Engineer: The target is a polyketide cyclase from Alphaproteobacteria.

Target sequence: MASTEDVLNHHLTCFGAGDMEGVLADYTEESVMEVPDARLQGLDALRAAFTAFFADFGKGTPSFEMLRSSVNGEFAYIFWKAQTEDNDYHIGSDTFVIRDGKIVYQTFAAHIVPRN

Starting binder: QTLMEQLLDALAGILKKKKARAAAAGIDAEEAVSAADFDEEDKQELQKQIEKFEKKAEGESSYFFFFIRLVKSIASR

Here is the predicted structure of the unmutated complex.
Amino acid sequence: MASTEDVLNHHLTCFGAGDMEGVLADYTEESVMEVPDARLQGLDALRAAFTAFFADFGKGTPSFEMLRSSVNGEFAYIFWKAQTEDNDYHIGSDTFVIRDGKIVYQTFAAHIVPRN
Amino acid sequence: QTLMEQLLDALAGILKKKKARAAAAGIDAEEAVSAADFDEEDKQELQKQIEKFEKKAEGESSYFFFFIRLVKSIASR
């Protein structure tokens, strides 16, 4: 069974590579992602969300900077910033609950400002 | 169900139909749902959903508008 740190690192690696199936392999049909306006559950909803994110991060050469990362038991936390062609992510924050090698619960929030 | 949940459900529906068509044709489903491979029919359906949700958008948060912009970029590729 992969550790909390292993799952977090795999997630970040797959997201950075634009690897949809790699990202989704760390979730299940019971997984929940909370964002400010939506509660997403299961692989169909998560695929839709990541399809949208990859439309942004798949353009050009995005920048990404991890400002803080921590793992404590089954909890992982990241605080970051990023820039894509279309958006400035002035800060981003995710919390993950990882059990039995899978992300069972995640939050995502960011301060996002359109570029142009 | 929030408006953003409805938007993402609509996108999920398009992705599921695309996967089902690929399976019926014997094509690798992962290749068929690649973001780079949305066909014109899928883009037209996606644009129709975008217009529907934009008409409902008054009063929605900056996150809803952010996701609308992301989905629009898929339709415009």

Analyst: All structures and binding effects here are computed predictions, not experimental measurements.

Engineer: The first step mutates the binder's glutamate 5 to aspartate, glutamate 30 to proline and phenylalanine 64 to tyrosine. What happens?

Analyst: Glu5 touches target Ala38 and hydrogen-bonds to target Arg39's backbone, Glu30 meets target Glu21, and Phe64 grazes target Asp37. Predicted binding is far worse, with no reliable pose. Proline may disrupt the second helix, though its effect isn't isolated.

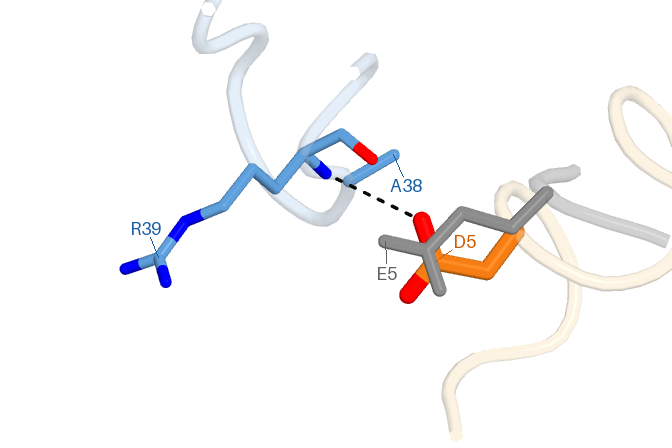
Glutamate 5 to aspartate beside target Ala38 and Arg39, with the old side chain gray, the new orange and the target blue. In every panel, a dashed line is a polar contact in that particular model; only those that persist from model to model count as bonds in the text.

Engineer: What about threonine 2 to asparagine, phenylalanine 66 to leucine and leucine 70 to glutamine?

Analyst: Thr2 bonds to target Asp37's backbone, while Phe66 and Leu70 share target Phe53. The modelled interaction gets much weaker, without a dependable placement, possibly because hydrophobic packing suffers.

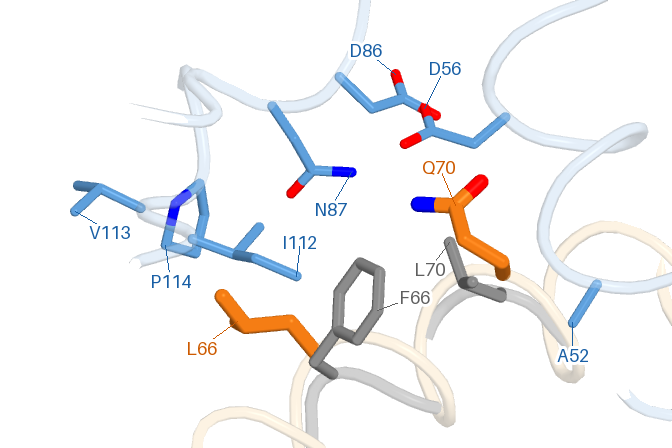
Leucine 70 to glutamine and phenylalanine 66 to leucine near target Ala52, Asp56 and Ile112.

Engineer: And methionine 4 to leucine with leucine 8 to isoleucine?

Analyst: Met4 lies against target Asp37 and Ala38, Leu8 against target Leu40 and Ala48. The pair is predicted to bind better and becomes the running best. Leu4 keeps its partners, Ile8 trades Ala48 for target Ala45, and binder Ser73 gains a hydrogen bond to target Lys59. The helix may sit more snugly.

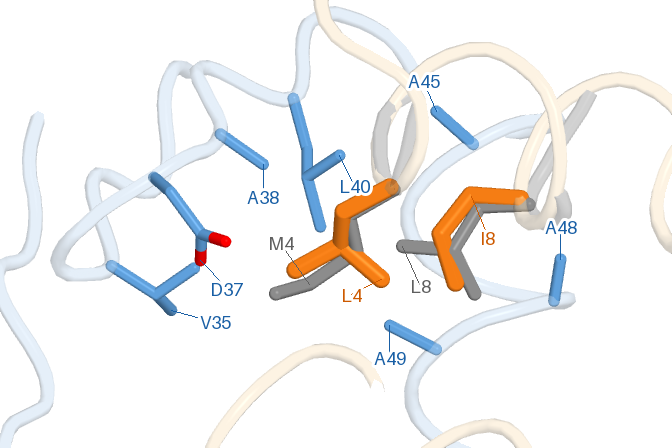
Methionine 4 to leucine and leucine 8 to isoleucine near target Ala38, Leu40 and Ala45.

Engineer: Leucine 4 to lysine, phenylalanine 66 to serine and serine 73 to tyrosine?

Analyst: Leu4 and Ser73 hold the contacts just described, and Phe66 nestles among target Phe53, Asn87, Tyr89 and Ile112. This comes out far behind in the prediction, with no trustworthy pose. Polar replacements probably suit the two packing sites poorly.

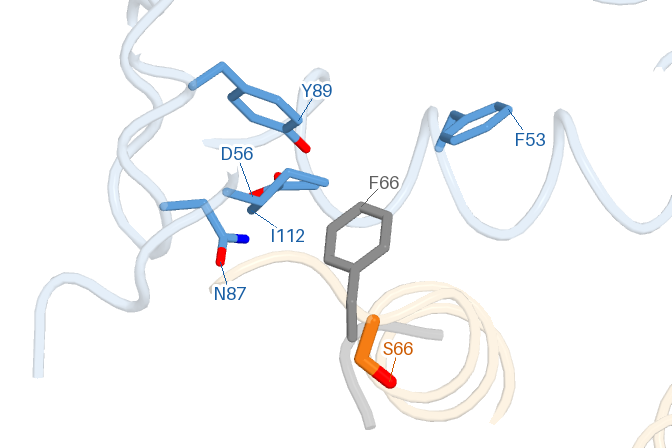
Phenylalanine 66 to serine, overlaid on the earlier pose, near target Phe53, Tyr89 and Ile112.

Engineer: How do glutamate 5 to tyrosine and leucine 11 to phenylalanine fare?

Analyst: Glu5 bonds to target Arg39's backbone, and Leu11 touches target Ala48. They are predicted to diminish binding. Phe11 adds target Thr51, but Tyr5 loses the hydrogen bond, which may matter more.

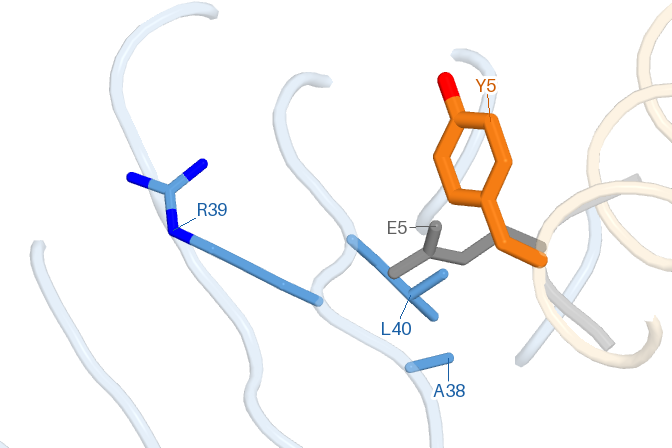
Glutamate 5 to tyrosine beside target Ala38, Arg39 and Leu40.

Engineer: Tyrosine 63 to leucine with arginine 77 to tryptophan?

Analyst: Tyr63 touches target Pro36 and bonds to target Ala110's backbone, while Arg77 bonds to target Ala55's. Modelled binding gets much weaker. Leu63 reaches target Val35, but Trp77 finds no lasting partner. Losing both bonds with little compensation may explain it.

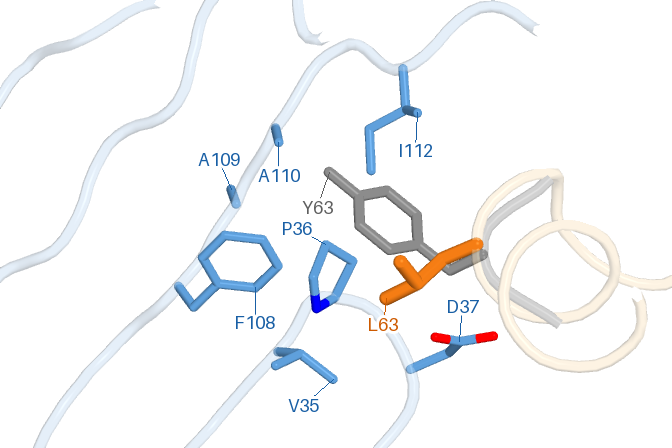
Tyrosine 63 to leucine near target Val35, Pro36 and Ala110.

Engineer: What of lysine 16 to alanine, phenylalanine 66 to valine and arginine 69 to tyrosine?

Analyst: Lys16 forms a salt bridge with target Asp44, Phe66 occupies the target's Phe53 patch, and Arg69 bonds to target Asn87. The variant is predicted to bind far worse, and its placement is uncertain. It plausibly weakens three anchors at once.

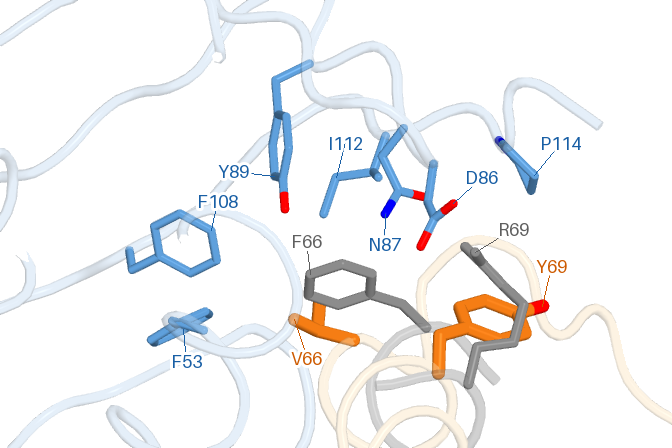
Phenylalanine 66 to valine and arginine 69 to tyrosine, overlaid on the earlier pose, near target Phe53 and Asn87.

Engineer: Glutamate 5 to aspartate with arginine 77 to aspartate?

Analyst: Both originals bond to the target backbone, at Arg39 and Ala55 respectively. The prediction puts this far behind. Asp5 keeps its bond and contacts appear elsewhere, but Asp77 disengages, making it the likelier cause.

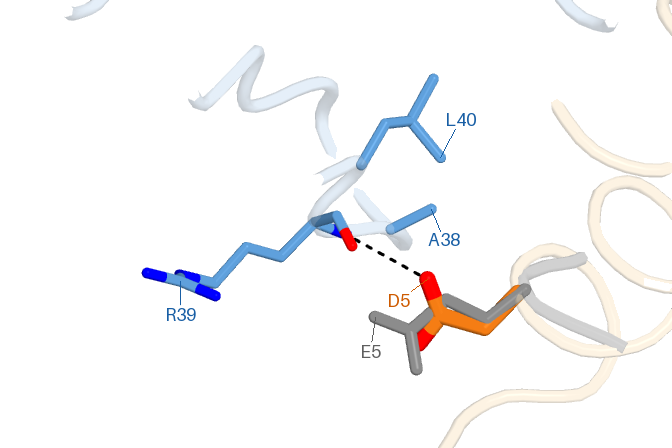
Glutamate 5 to aspartate near target Ala38, Arg39 and Leu40.

Engineer: What about leucine 11 to phenylalanine, serine 34 to lysine and valine 71 to leucine?

Analyst: Only Leu11 has a consistent partner, target Ala48. These mutations are predicted to boost binding, and all join the running best. Phe11 adds target Thr51, Leu71 grazes target Ala52 and Lys34 stays free. Fuller coverage of the target helix may outweigh some packing lost elsewhere.

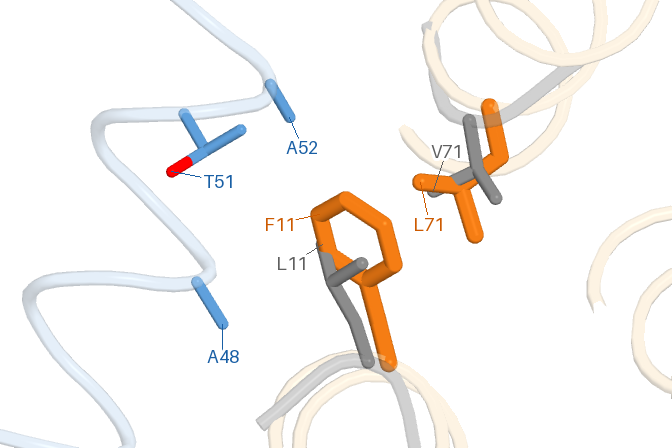
Leucine 11 to phenylalanine and valine 71 to leucine near target Ala48, Thr51 and Ala52.

Engineer: Glutamate 5 to glutamine, glutamate 30 to methionine and arginine 69 to tryptophan?

Analyst: Glu5 holds its backbone bond, Glu30 now pairs with target Arg47, and Arg69 meets target Asn87 and Pro114. The modelled interaction gets far weaker. Gln5 still bonds, but Met30 and Trp69 offer only packing, so lost polar interactions may be responsible.

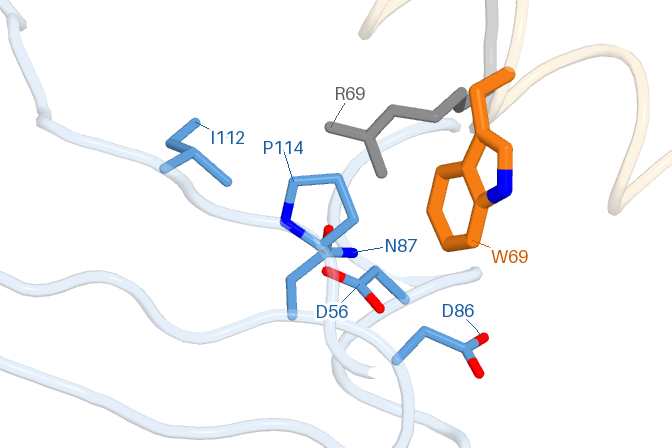
Arginine 69 to tryptophan near target Asp86, Asn87 and Pro114.

Engineer: And leucine 15 to threonine with serine 73 to glutamine?

Analyst: Leu15 covers target Arg47, Ala48 and Thr51, and Ser73 bonds to target Lys59. This step is predicted to bind worse. Gln73 switches to target Asp86, while Thr15 seems too short to pack well.

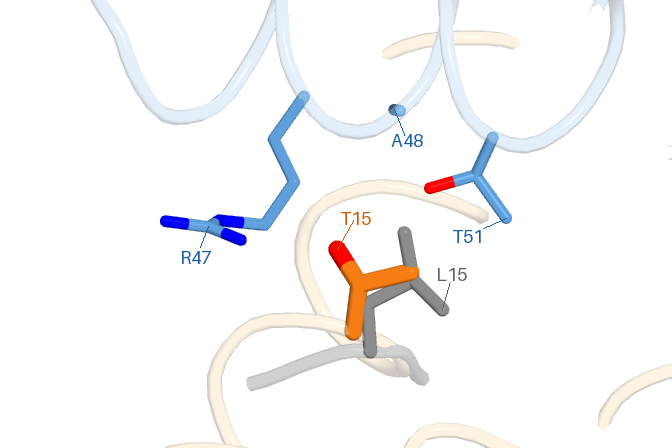
Leucine 15 to threonine beside target Arg47, Ala48 and Thr51.

Engineer: Glutamate 5 to glutamine, phenylalanine 66 to leucine and phenylalanine 67 to leucine?

Analyst: Glu5 bonds to target Arg39, Phe66 meets target Phe53, Tyr89 and Ile112, and Phe67 covers target Ala49 and Ala52. Predicted binding diminishes sharply. Gln5 keeps its contacts, but Leu66 retains only Ile112 and Leu67 just brushes Ala52, suggesting the rings supply needed reach.

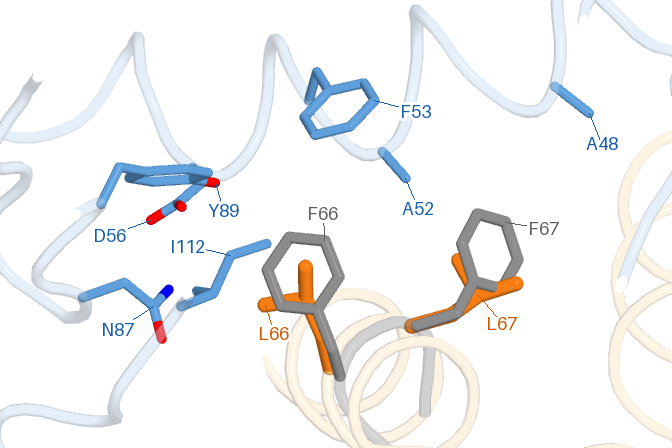
Phenylalanines 66 and 67 to leucine near target Ala52, Phe53 and Ile112.

Engineer: How about glutamate 30 to tyrosine and valine 33 to alanine?

Analyst: Glu30 lies by target Glu21 and Arg47, while Val33 has no stable partner. Predicted binding is about unchanged, so the running best stays. Neither replacement engages the target; perhaps losing attraction to Arg47 offsets relieving repulsion from Glu21.

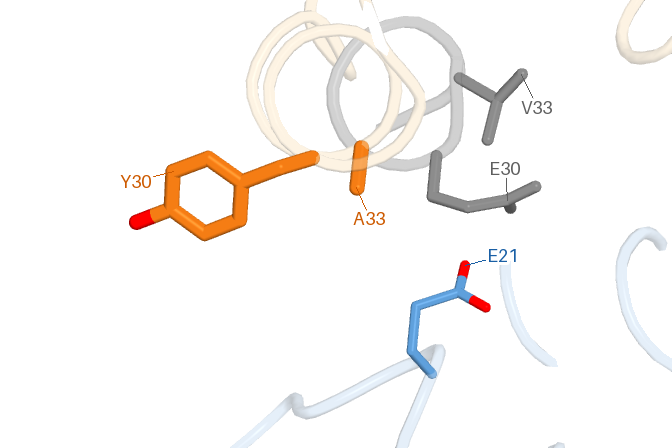
Glutamate 30 to tyrosine and valine 33 to alanine, with target Glu21 and the old binder overlaid on the new pose.

Engineer: Leucine 15 to alanine with phenylalanine 67 to tyrosine?

Analyst: Both originals rest on the target helix spanning Arg47 to Ala52. The pair comes out far behind in the prediction. Tyr67 bonds to target Ala48's backbone, but Ala15 loses contact and binder Leu70 leaves target Phe53. Lost packing probably outweighs the new bond.

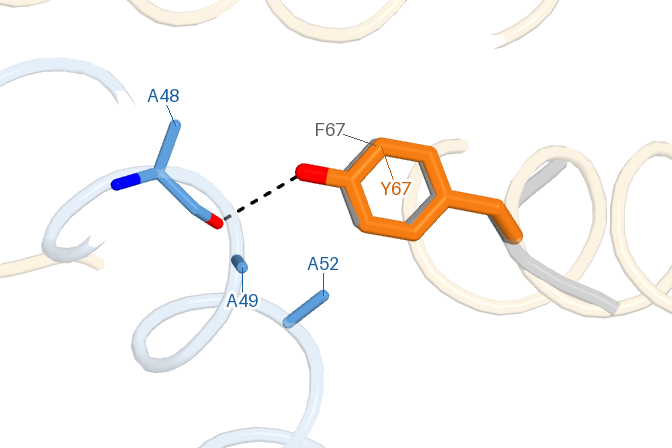
Phenylalanine 67 to tyrosine beside target Ala48, Ala49 and Ala52.

Engineer: Glutamate 30 to glutamine and phenylalanine 66 to tryptophan?

Analyst: Glu30 has its mixed charged neighbors, and Phe66 meets target Phe53, Tyr89 and Ile112. The prediction is roughly level, and neither is kept. Gln30 loses the salt bridge, while Trp66 adds target Phe108 and a hydrogen bond to Tyr89. The patch apparently tolerates a larger ring.

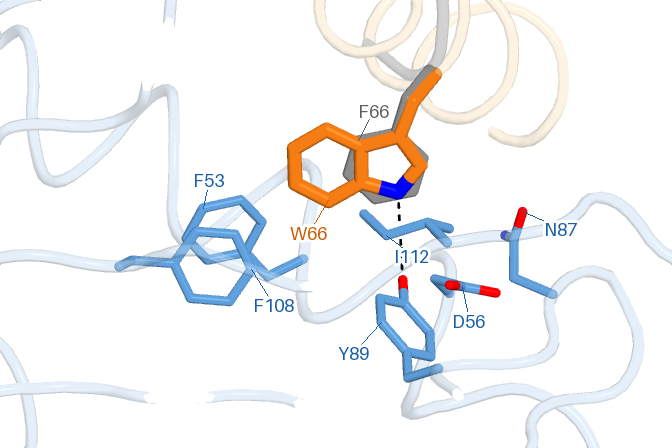
Phenylalanine 66 to tryptophan among target Phe53, Tyr89, Phe108 and Ile112.

Engineer: What of alanine 35 to proline and tyrosine 63 to methionine?

Analyst: Binder Ala35 has no regular partner, and Tyr63 engages target Pro36 and Ala110. The modelled interaction gets stronger, making this the running best. Pro35 rests on target Thr51 and Ala55. Met63 gives up the backbone bond but contacts target Val35, Pro36 and Phe108, and binder Phe67 regains target Phe53. Added packing from either mutation could explain the gain.

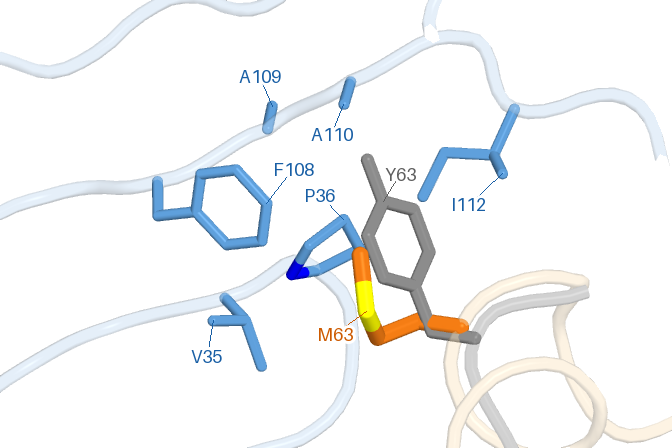
Tyrosine 63 to methionine near target Val35, Pro36 and Phe108.

Engineer: Threonine 2 to aspartate, glutamate 5 to tyrosine and glutamate 30 to aspartate?

Analyst: Thr2 and Glu5 bond to the target backbone at Asp37 and Arg39, and Glu30 adjoins target Glu21. This is predicted to bind worse. Both bonds disappear, the likely cost, while Asp30 remains beside a like charge.

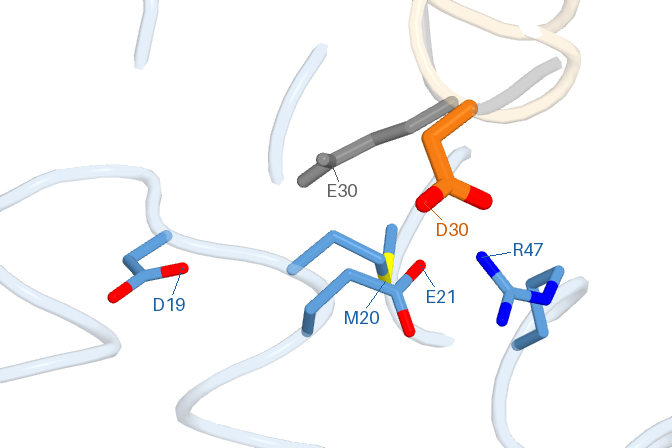
Glutamate 30 to aspartate near target Glu21 and Arg47.

Engineer: Which design is best overall?

Analyst: The one carrying Leu4, Ile8, Phe11, Lys34, Pro35, Met63 and Leu71, which is predicted to bind far better than the start.

Its sequence: QTLLEQLIDAFAGILKKKKARAAAAGIDAEEAVKPADFDEEDKQELQKQIEKFEKKAEGESSMFFFFIRLLKSIASR

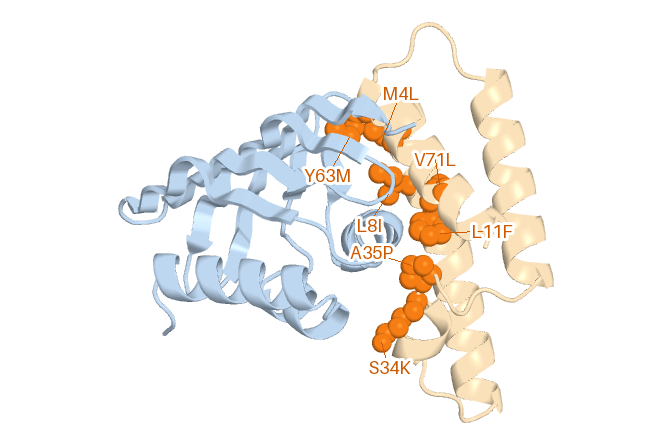
The final complex, with the target pale blue, the binder pale orange and mutated side chains as orange spheres.

Engineer: What does this target want from a binder?

Analyst: The predictions favor broad hydrophobic packing, though grouped mutations leave individual credit uncertain. That means an aromatic at binder position 66 against target Phe53, Tyr89 and Ile112, supported by phenylalanine at 67, leucine at 70 and flexible methionine at 63. Aliphatic side chains suit binder positions 4 and 8, while bulky nonpolar ones at 11 and 15, with proline at 35, cover the target's alanine-rich helix.

They also favor keeping the binder's polar anchors: Thr2, Glu5 and Arg77 for the target backbone, Lys16 for target Asp44 and Arg69 for target Asn87. They argue against shrinking binder positions 15 or 66, placing tyrosine at 5 or proline at helical position 30, and trading those anchors for bulk.